Engineer: The target is a DNA-binding HTH domain-containing protein from Pseudomonadota: MAWKKKLKSYRGKNDSYSFRNKLKKEKKLNDTFESILNTLTLEEIISLKLELSSCYINNRLYNIPIYYNLIYIVREAVLNYALSATRTKADAARFLGIDESTFKSELKKFNIST

The starting minibinder is: SKEEYIEELKEKLIKLAEEFKEKGKNEVMASKLIAYIYFYIQAAGKYKELVEILAELIQKYEDEKDLEIIEKIIEVIEEIIKLD

Computed backbone of the complex, before any changes:
Amino acid sequence: MAWKKKLKSYRGKNDSYSFRNKLKKEKKLNDTFESILNTLTLEEIISLKLELSSCYINNRLYNIPIYYNLIYIVREAVLNYALSATRTKADAARFLGIDESTFKSELKKFNIST
Amino acid sequence: SKEEYIEELKEKLIKLAEEFKEKGKNEVMASKLIAYIYFYIQAAGKYKELVEILAELIQKYEDEKDLEIIEKIIEVIEEIIKLD
Repeated sequence: MAWKKKLKSYRGKNDSYSFRNKLKKEKKLNDTFESILNTLTLEEIISLKLELSSCYINNRLYNIPIYYNLIYIVREAVLNYALSATRTKADAARFLGIDESTFKSELKKFNIST
Repeated sequence: SKEEYIEELKEKLIKLAEEFKEKGKNEVMASKLIAYIYFYIQAAGKYKELVEILAELIQKYEDEKDLEIIEKIIEVIEEIIKLD
């Protein structure tokens, strides 16, 4: 009979993958920087990154549209995180609050391999 | 460093252009490409005349949503990257 089940904390199928560890290995992240990041809201992080990424090209800085296109970078990051944080596509979809068929469609649109 | 960041953006743009050509054309990939073009041009800031042509093509794409315009955009950004 099943008498005791082993309780696991499980981050999904990519347990060996850690974006945090990847960035630390690349020397883009350290404990101090993580601590500061944790004090910022996501809006603050996005706004700061946009400001820091700017190289002003005369008065044409605003000619290349970002408003409607930025969301696809954010969505790709969210999709990848959900895959790394869960065991299955069904769990990833549930984690994101969307149905599984929508989640699979998004993965295909973004060319994300599983 | 800023130089490493710019190189990473170049590599990502080249990969996205290849994916767009190879995996078929869709608006999601077009939008990702345009967003990364924004970050690259903001960081690198070179070749003003080519950047102006690029901006006009991107605006035309946004107005018309014709994915064939993305082919021209790719040609211009690949030229800018080669000159870099």

Analyst: All structures and binding effects here are predictions from modelled interfaces, not measurements.

Engineer: The first step makes p.Ala35Gly and p.Phe39Gln in binder helix 2. Ala35 touches target Asn69 and Ile73; Phe39 meets target Leu50, Ser53, Leu70 and Ile73. What happens?

Analyst: The pair is computed to be unfavorable. Gly35 only grazes the target and Gln39 has no stable contact, so lost hydrophobic packing is the likely cost.

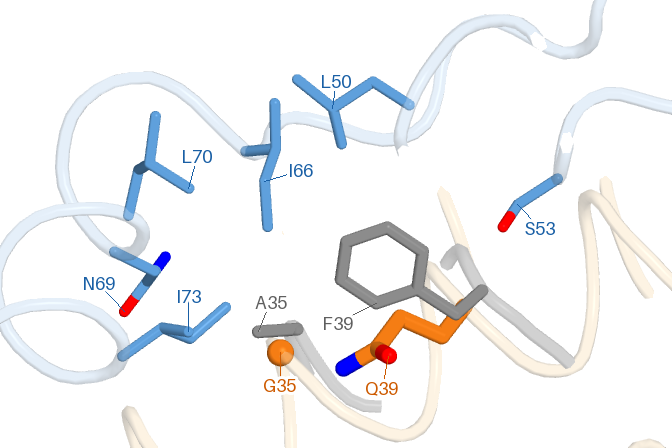
Mutations p.Ala35Gly and p.Phe39Gln (old gray, new orange) with target Leu50, Leu70 and Ile73 (blue). The close-ups each come from a single predicted structure, whose polar contacts are dashed; the description keeps to bonds found in a majority of the models.

Engineer: What about p.Glu19Gln in helix 1 with p.Gln42Phe in helix 2? Glu19 grazes target Asn111, and Gln42 target Ser53, Ser54 and Leu61.

Analyst: That is also computed to be unfavorable. Phe42 rests against target Ser54 and Leu61, so the contacts don't explain the setback.

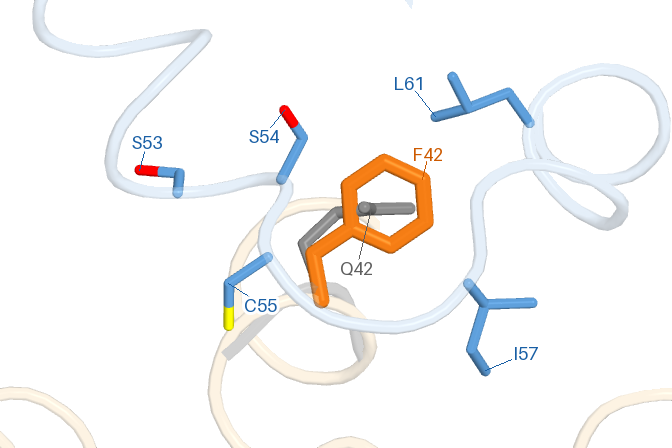
Mutation p.Gln42Phe with target Ser53, Ser54 and Leu61.

Engineer: And p.Ala35Trp, beside target Asn69 and Ile73, with p.Ala43Lys, where helix 2 brushes target Ser53?

Analyst: Together they are computed to be unfavorable. Trp35 reaches target Leu50, Ile66, Leu70 and Ile73, but binder Lys32 and Tyr36 lose packing, as they do alongside Gly35. Alanine may be the size that seats this helix.

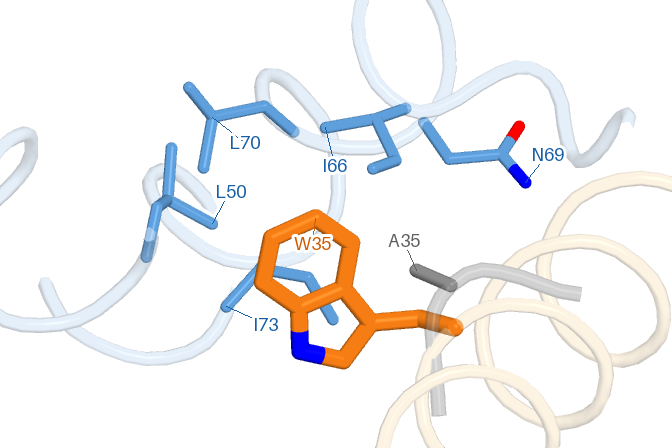
Mutation p.Ala35Trp with target Leu50, Ile66 and Ile73.

Engineer: Next come p.Tyr5Trp and p.Tyr38Leu. Tyr5 in helix 1 contacts target Lys49; Tyr38 in helix 2 covers target Ile64 and Ile66.

Analyst: The computed effect is strongly unfavorable, with no reliable placement of the binder. Leucine may cover those isoleucines less well than a ring, though either mutation could be responsible.

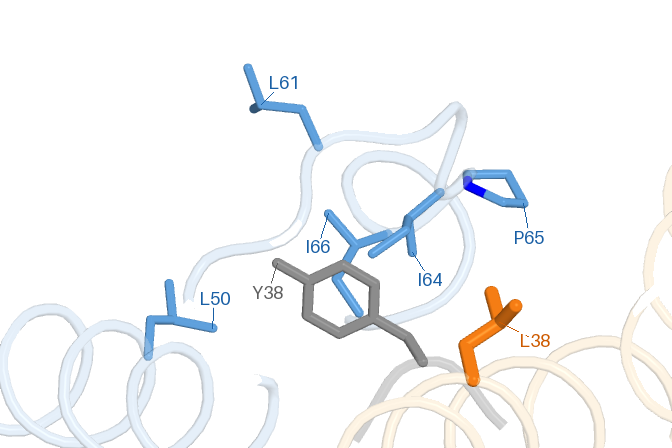
Mutation p.Tyr38Leu with target Ile64 and Ile66.

Engineer: How about p.Tyr36Met and p.Gly45Met? Tyr36 in helix 2 leans on target Ile73, and loop residue Gly45 skims target Ile57.

Analyst: They are computed to be roughly neutral, so the starting design stays. Met45 meets target Tyr56, Ile57 and Tyr62, while Met36 hardly reaches Ile73. Gain and loss may cancel.

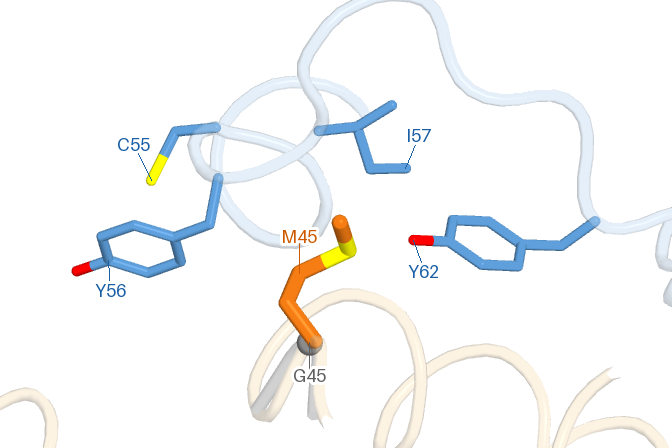
Mutation p.Gly45Met with target Tyr56, Ile57 and Tyr62.

Engineer: Then p.Ile34Val with p.Gln42Arg? In helix 2, Ile34 sits against target Asn69, and Gln42 lightly touches target Ser53, Ser54 and Leu61.

Analyst: This step is computed to be highly unfavorable, and the binding mode becomes uncertain. Reduced packing or a positive charge near target Arg60 might contribute.

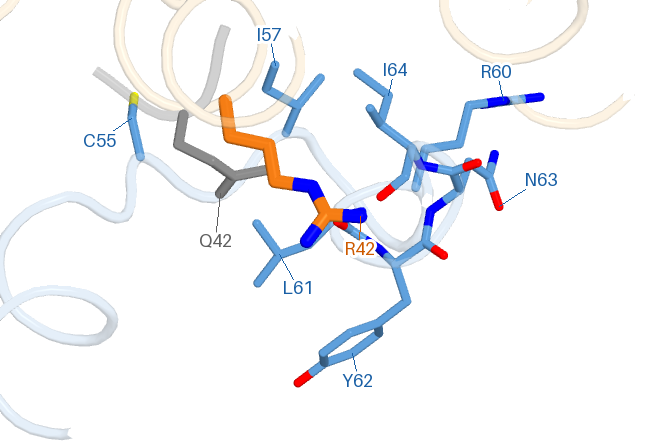
Mutation p.Gln42Arg, overlaid on the earlier design's pose, with target Arg60 and Leu61.

Engineer: What of p.Lys23Arg and p.Glu52Trp? Loop residue Lys23 touches target Asn111; Glu52 in helix 3 has no consistent partner.

Analyst: The computed result is essentially unchanged, and neither is kept. Arg23 retains that contact and Trp52 finds target Tyr62, perhaps offset by binder Lys32 leaving target Phe110.

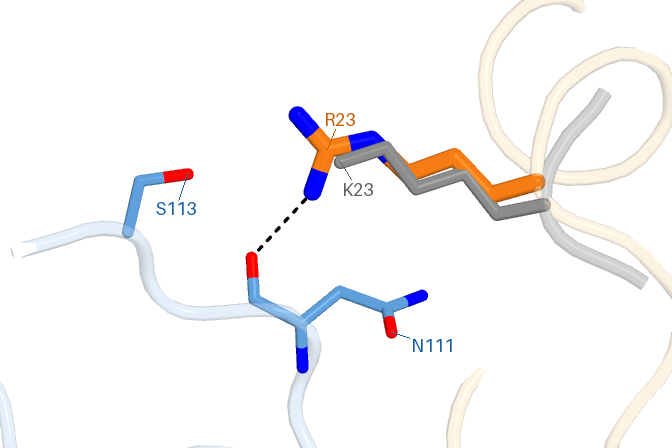
Mutation p.Lys23Arg with target Asn111 and Ser113.

Engineer: Suppose p.Tyr38Leu, over target Ile64 and Ile66, comes with p.Gln42Tyr, at the edge of target Ser53, Ser54 and Leu61?

Analyst: That combination is computed to be very unfavorable. No dependable pose emerges for either design carrying Leu38, which suggests the tyrosine matters, although neither isolates it.

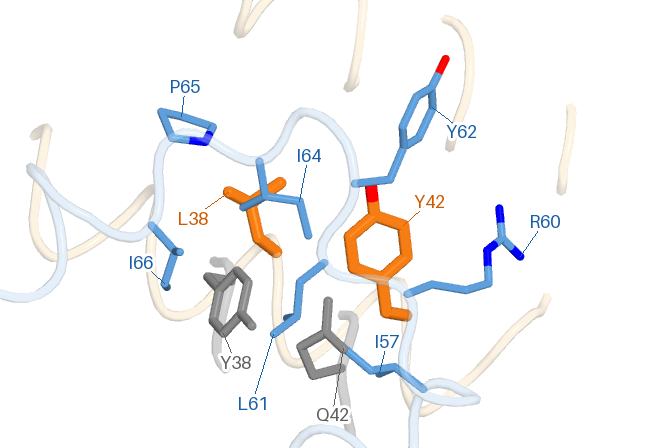
Mutations p.Tyr38Leu and p.Gln42Tyr with target Leu61, Ile64 and Ile66.

Engineer: And p.Met29Gln with p.Gly45Leu? Met29 in helix 2 lies against target Phe110 and Asn111, while Gly45 skims target Ile57.

Analyst: The pair is computed to be favorable, and both enter the best design so far. Gln29 contacts target Asn111, and Leu45 reaches target Tyr56. An amide plausibly suits the polar asparagine while leucine adds hydrophobic contact, but their contributions can't be separated.

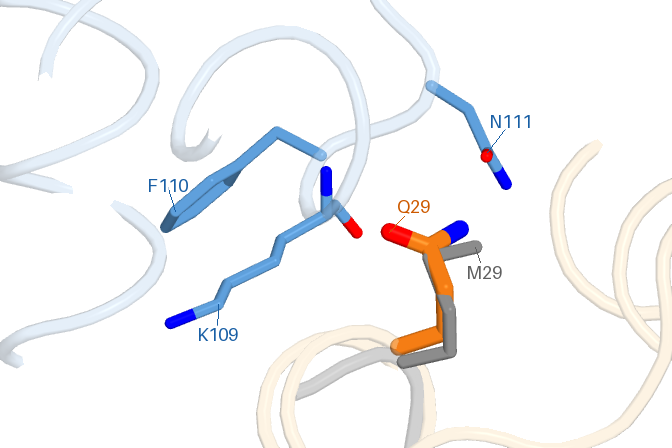
Mutation p.Met29Gln with target Lys109, Phe110 and Asn111.

Engineer: On that design, what do p.Ile41Glu and p.Glu62Lys do? Ile41 in helix 2 touches target Ile64; Glu62 in helix 3 hydrogen-bonds to target Asn69.

Analyst: They are computed to be strongly unfavorable, leaving the pose unresolved. Putting a charge against isoleucine is probably costly, and lysine cannot replace glutamate as a hydrogen-bond acceptor.

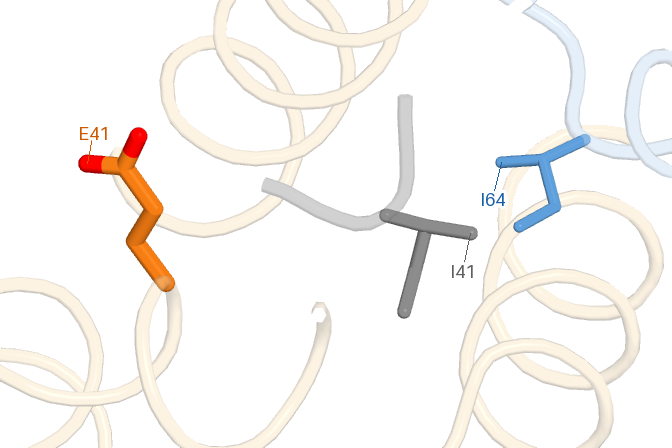
Mutation p.Ile41Glu, overlaid on the earlier design's pose, with target Ile64.

Engineer: Next are p.Val28Ser and p.Tyr47Lys. Val28 in helix 2 nestles among target Tyr72, Lys109 and Phe110; loop residue Tyr47 has no lasting target contact.

Analyst: The computed outcome is highly unfavorable, without a trustworthy pose. Serine may be too small and polar for those aromatic neighbors, though the loop change could also matter.

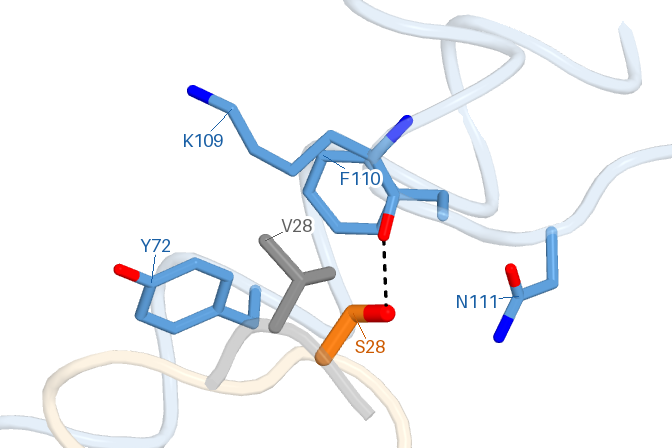
Mutation p.Val28Ser with target Tyr72, Lys109 and Phe110.

Engineer: What about p.Gln29Glu, against target Asn111, with p.Tyr47Asp at that same unengaged loop position?

Analyst: This is computed to be unfavorable by a wide margin. Glu29 only brushes target Phe110 and Asn111, Asp47 finds no steady partner, and binder Lys48 sits near target Arg60. Weaker contact and charge repulsion may both contribute.

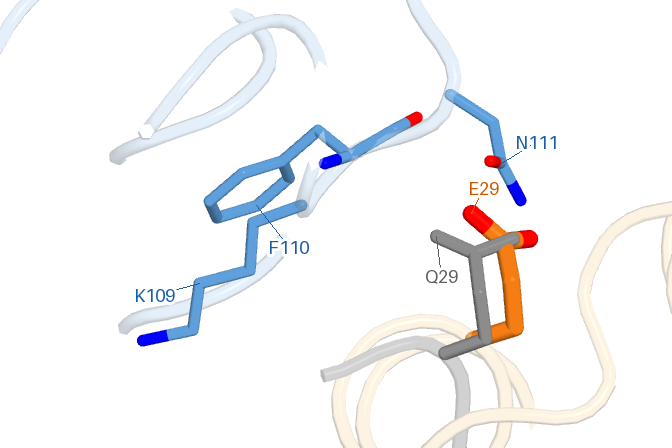
Mutation p.Gln29Glu with target Phe110 and Asn111.

Engineer: And p.Gln29Tyr with p.Leu45Val, whose current residues touch target Asn111 and Tyr56, respectively?

Analyst: Those swaps are computed to be unfavorable. Tyr29 still meets Asn111, while Val45 contacts target Tyr62 instead. Glutamine's amide or leucine's longer reach may be missed.

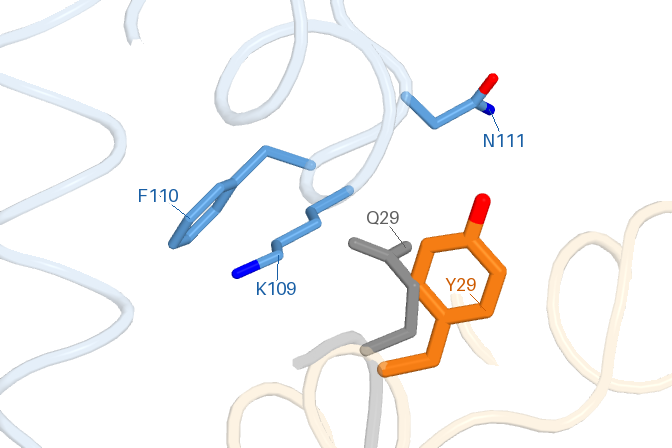
Mutation p.Gln29Tyr with target Phe110 and Asn111.

Engineer: How do p.Ile37Val and p.Ala55His fare? Ile37 in helix 2 presses on target Ile64; Ala55 in helix 3 grazes target Asn63 and Ile64.

Analyst: Their computed effect is very unfavorable. Val37 scarcely reaches Ile64, His55 has no stable contact, and the binder shifts, losing its Glu8 salt bridge to target Lys28. Close fit around Ile64 may set the binder's position.

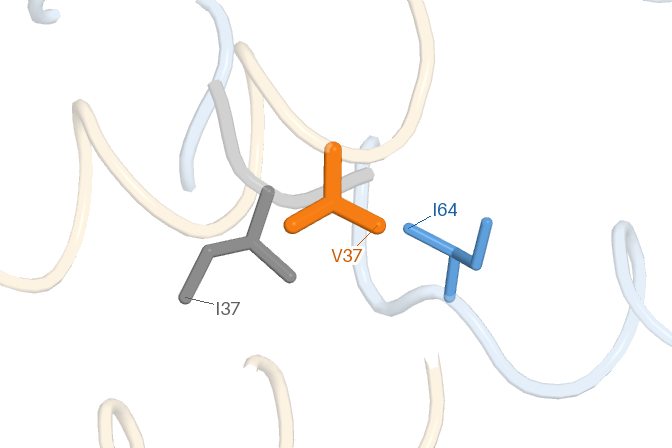
Mutation p.Ile37Val with target Ile64.

Engineer: Then p.Glu8Met and p.Asn26Glu? Glu8 in helix 1 pairs with target Lys28 but lies near target Glu26. The binder's loop residue Asn26 skims target Lys109.

Analyst: The step is computed to be strongly unfavorable. Met8 hardly touches Lys28, the binder's new Glu26 has no steady partner, and binder Tyr5 loses a hydrogen bond to target Ser53. The salt bridge may outweigh any repulsion relieved.

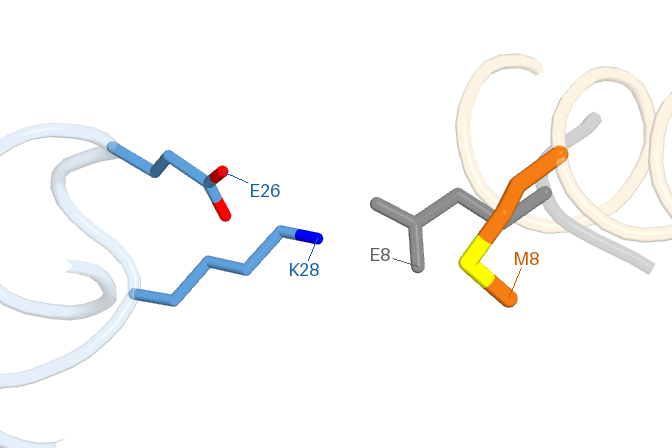
Mutation p.Glu8Met with target Glu26 and Lys28.

Engineer: What about p.Ser31Asn and p.Lys32Leu in helix 2? Ser31 hydrogen-bonds to target Asn69 and touches target Tyr72. Lys32 lies along target Tyr72 and Phe110 and forms a salt bridge with target Glu76.

Analyst: These are computed to be favorable, so both join the best design so far. Asn31 hydrogen-bonds to Tyr72, and Leu32 contacts target Tyr72, Ile73 and Glu76. Binder Lys12 takes over the salt bridge, though binder Glu62 loses its bond to Asn69. The gain may come from adding hydrophobic packing while Glu76 stays paired.

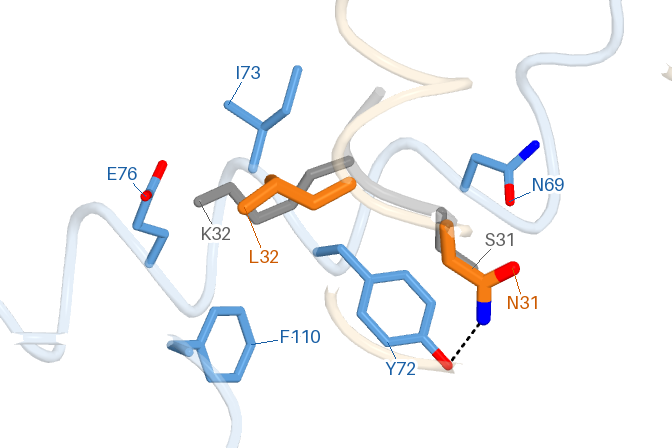
Mutations p.Ser31Asn and p.Lys32Leu with target Tyr72, Ile73 and Glu76.

Engineer: And p.Leu32Phe with p.Glu62Gln? Leu32 touches target Tyr72, Ile73 and Glu76; Glu62 now just brushes target Pro65 and Asn69.

Analyst: That pair is computed to be highly unfavorable. Phe32 keeps the same neighbors and Gln62 meets Pro65, but binder Gln29 loses a hydrogen bond to target Lys109's backbone, and binder Ile37 and Ile58 leave target Ile64. The bulkier ring may disturb the wider fit.

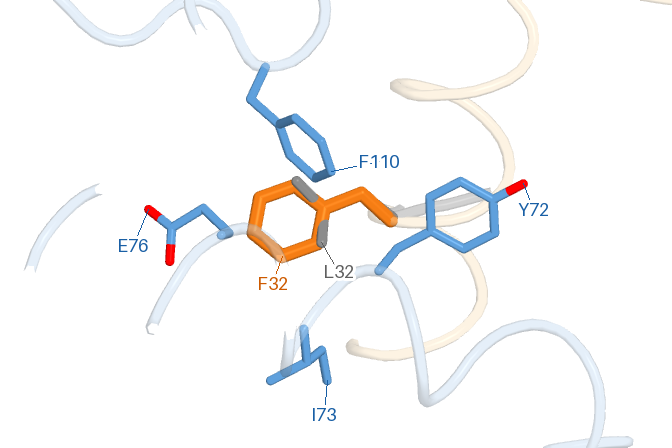
Mutation p.Leu32Phe with target Tyr72, Ile73 and Glu76.

Engineer: Which design is best overall?

Analyst: The one carrying p.Met29Gln, p.Ser31Asn, p.Lys32Leu and p.Gly45Leu, computed to be far more favorable than the start, with a confidently predicted interface: SKEEYIEELKEKLIKLAEEFKEKGKNEVQANLLIAYIYFYIQAALKYKELVEILAELIQKYEDEKDLEIIEKIIEVIEEIIKLD

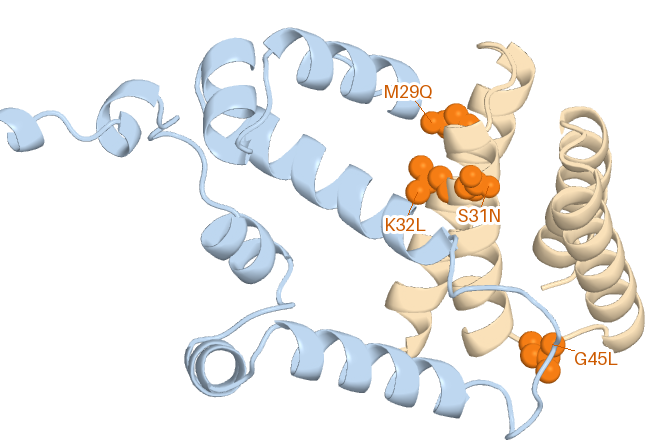
The final complex, with the target pale blue, the binder pale orange and changed side chains as orange spheres.

Engineer: What does this target want from a binder?

Analyst: The predictions favor a largely hydrophobic face on helix 2. That means small Ala35 and aromatic Phe39 against target Ile73; Ile37, Tyr38 and Ile41 around target Ile64; and Val28 and Leu32 beside target Tyr72. They also favor leucine at loop position 45, which ends up against target Tyr62.

Polar contacts complete the fit: binder Gln29 bonds to the backbone of target Lys109 and Phe110, and Asn31 to target Tyr72, while binder Glu8 and Lys12 pair with target Lys28 and Glu76.

The predictions argue against shrinking or charging the hydrophobic face, putting rings at binder positions 32 or 35, removing Glu8, enlarging Gln42 or charging position 47. Because the mutations come in pairs, each single-position preference remains an inference.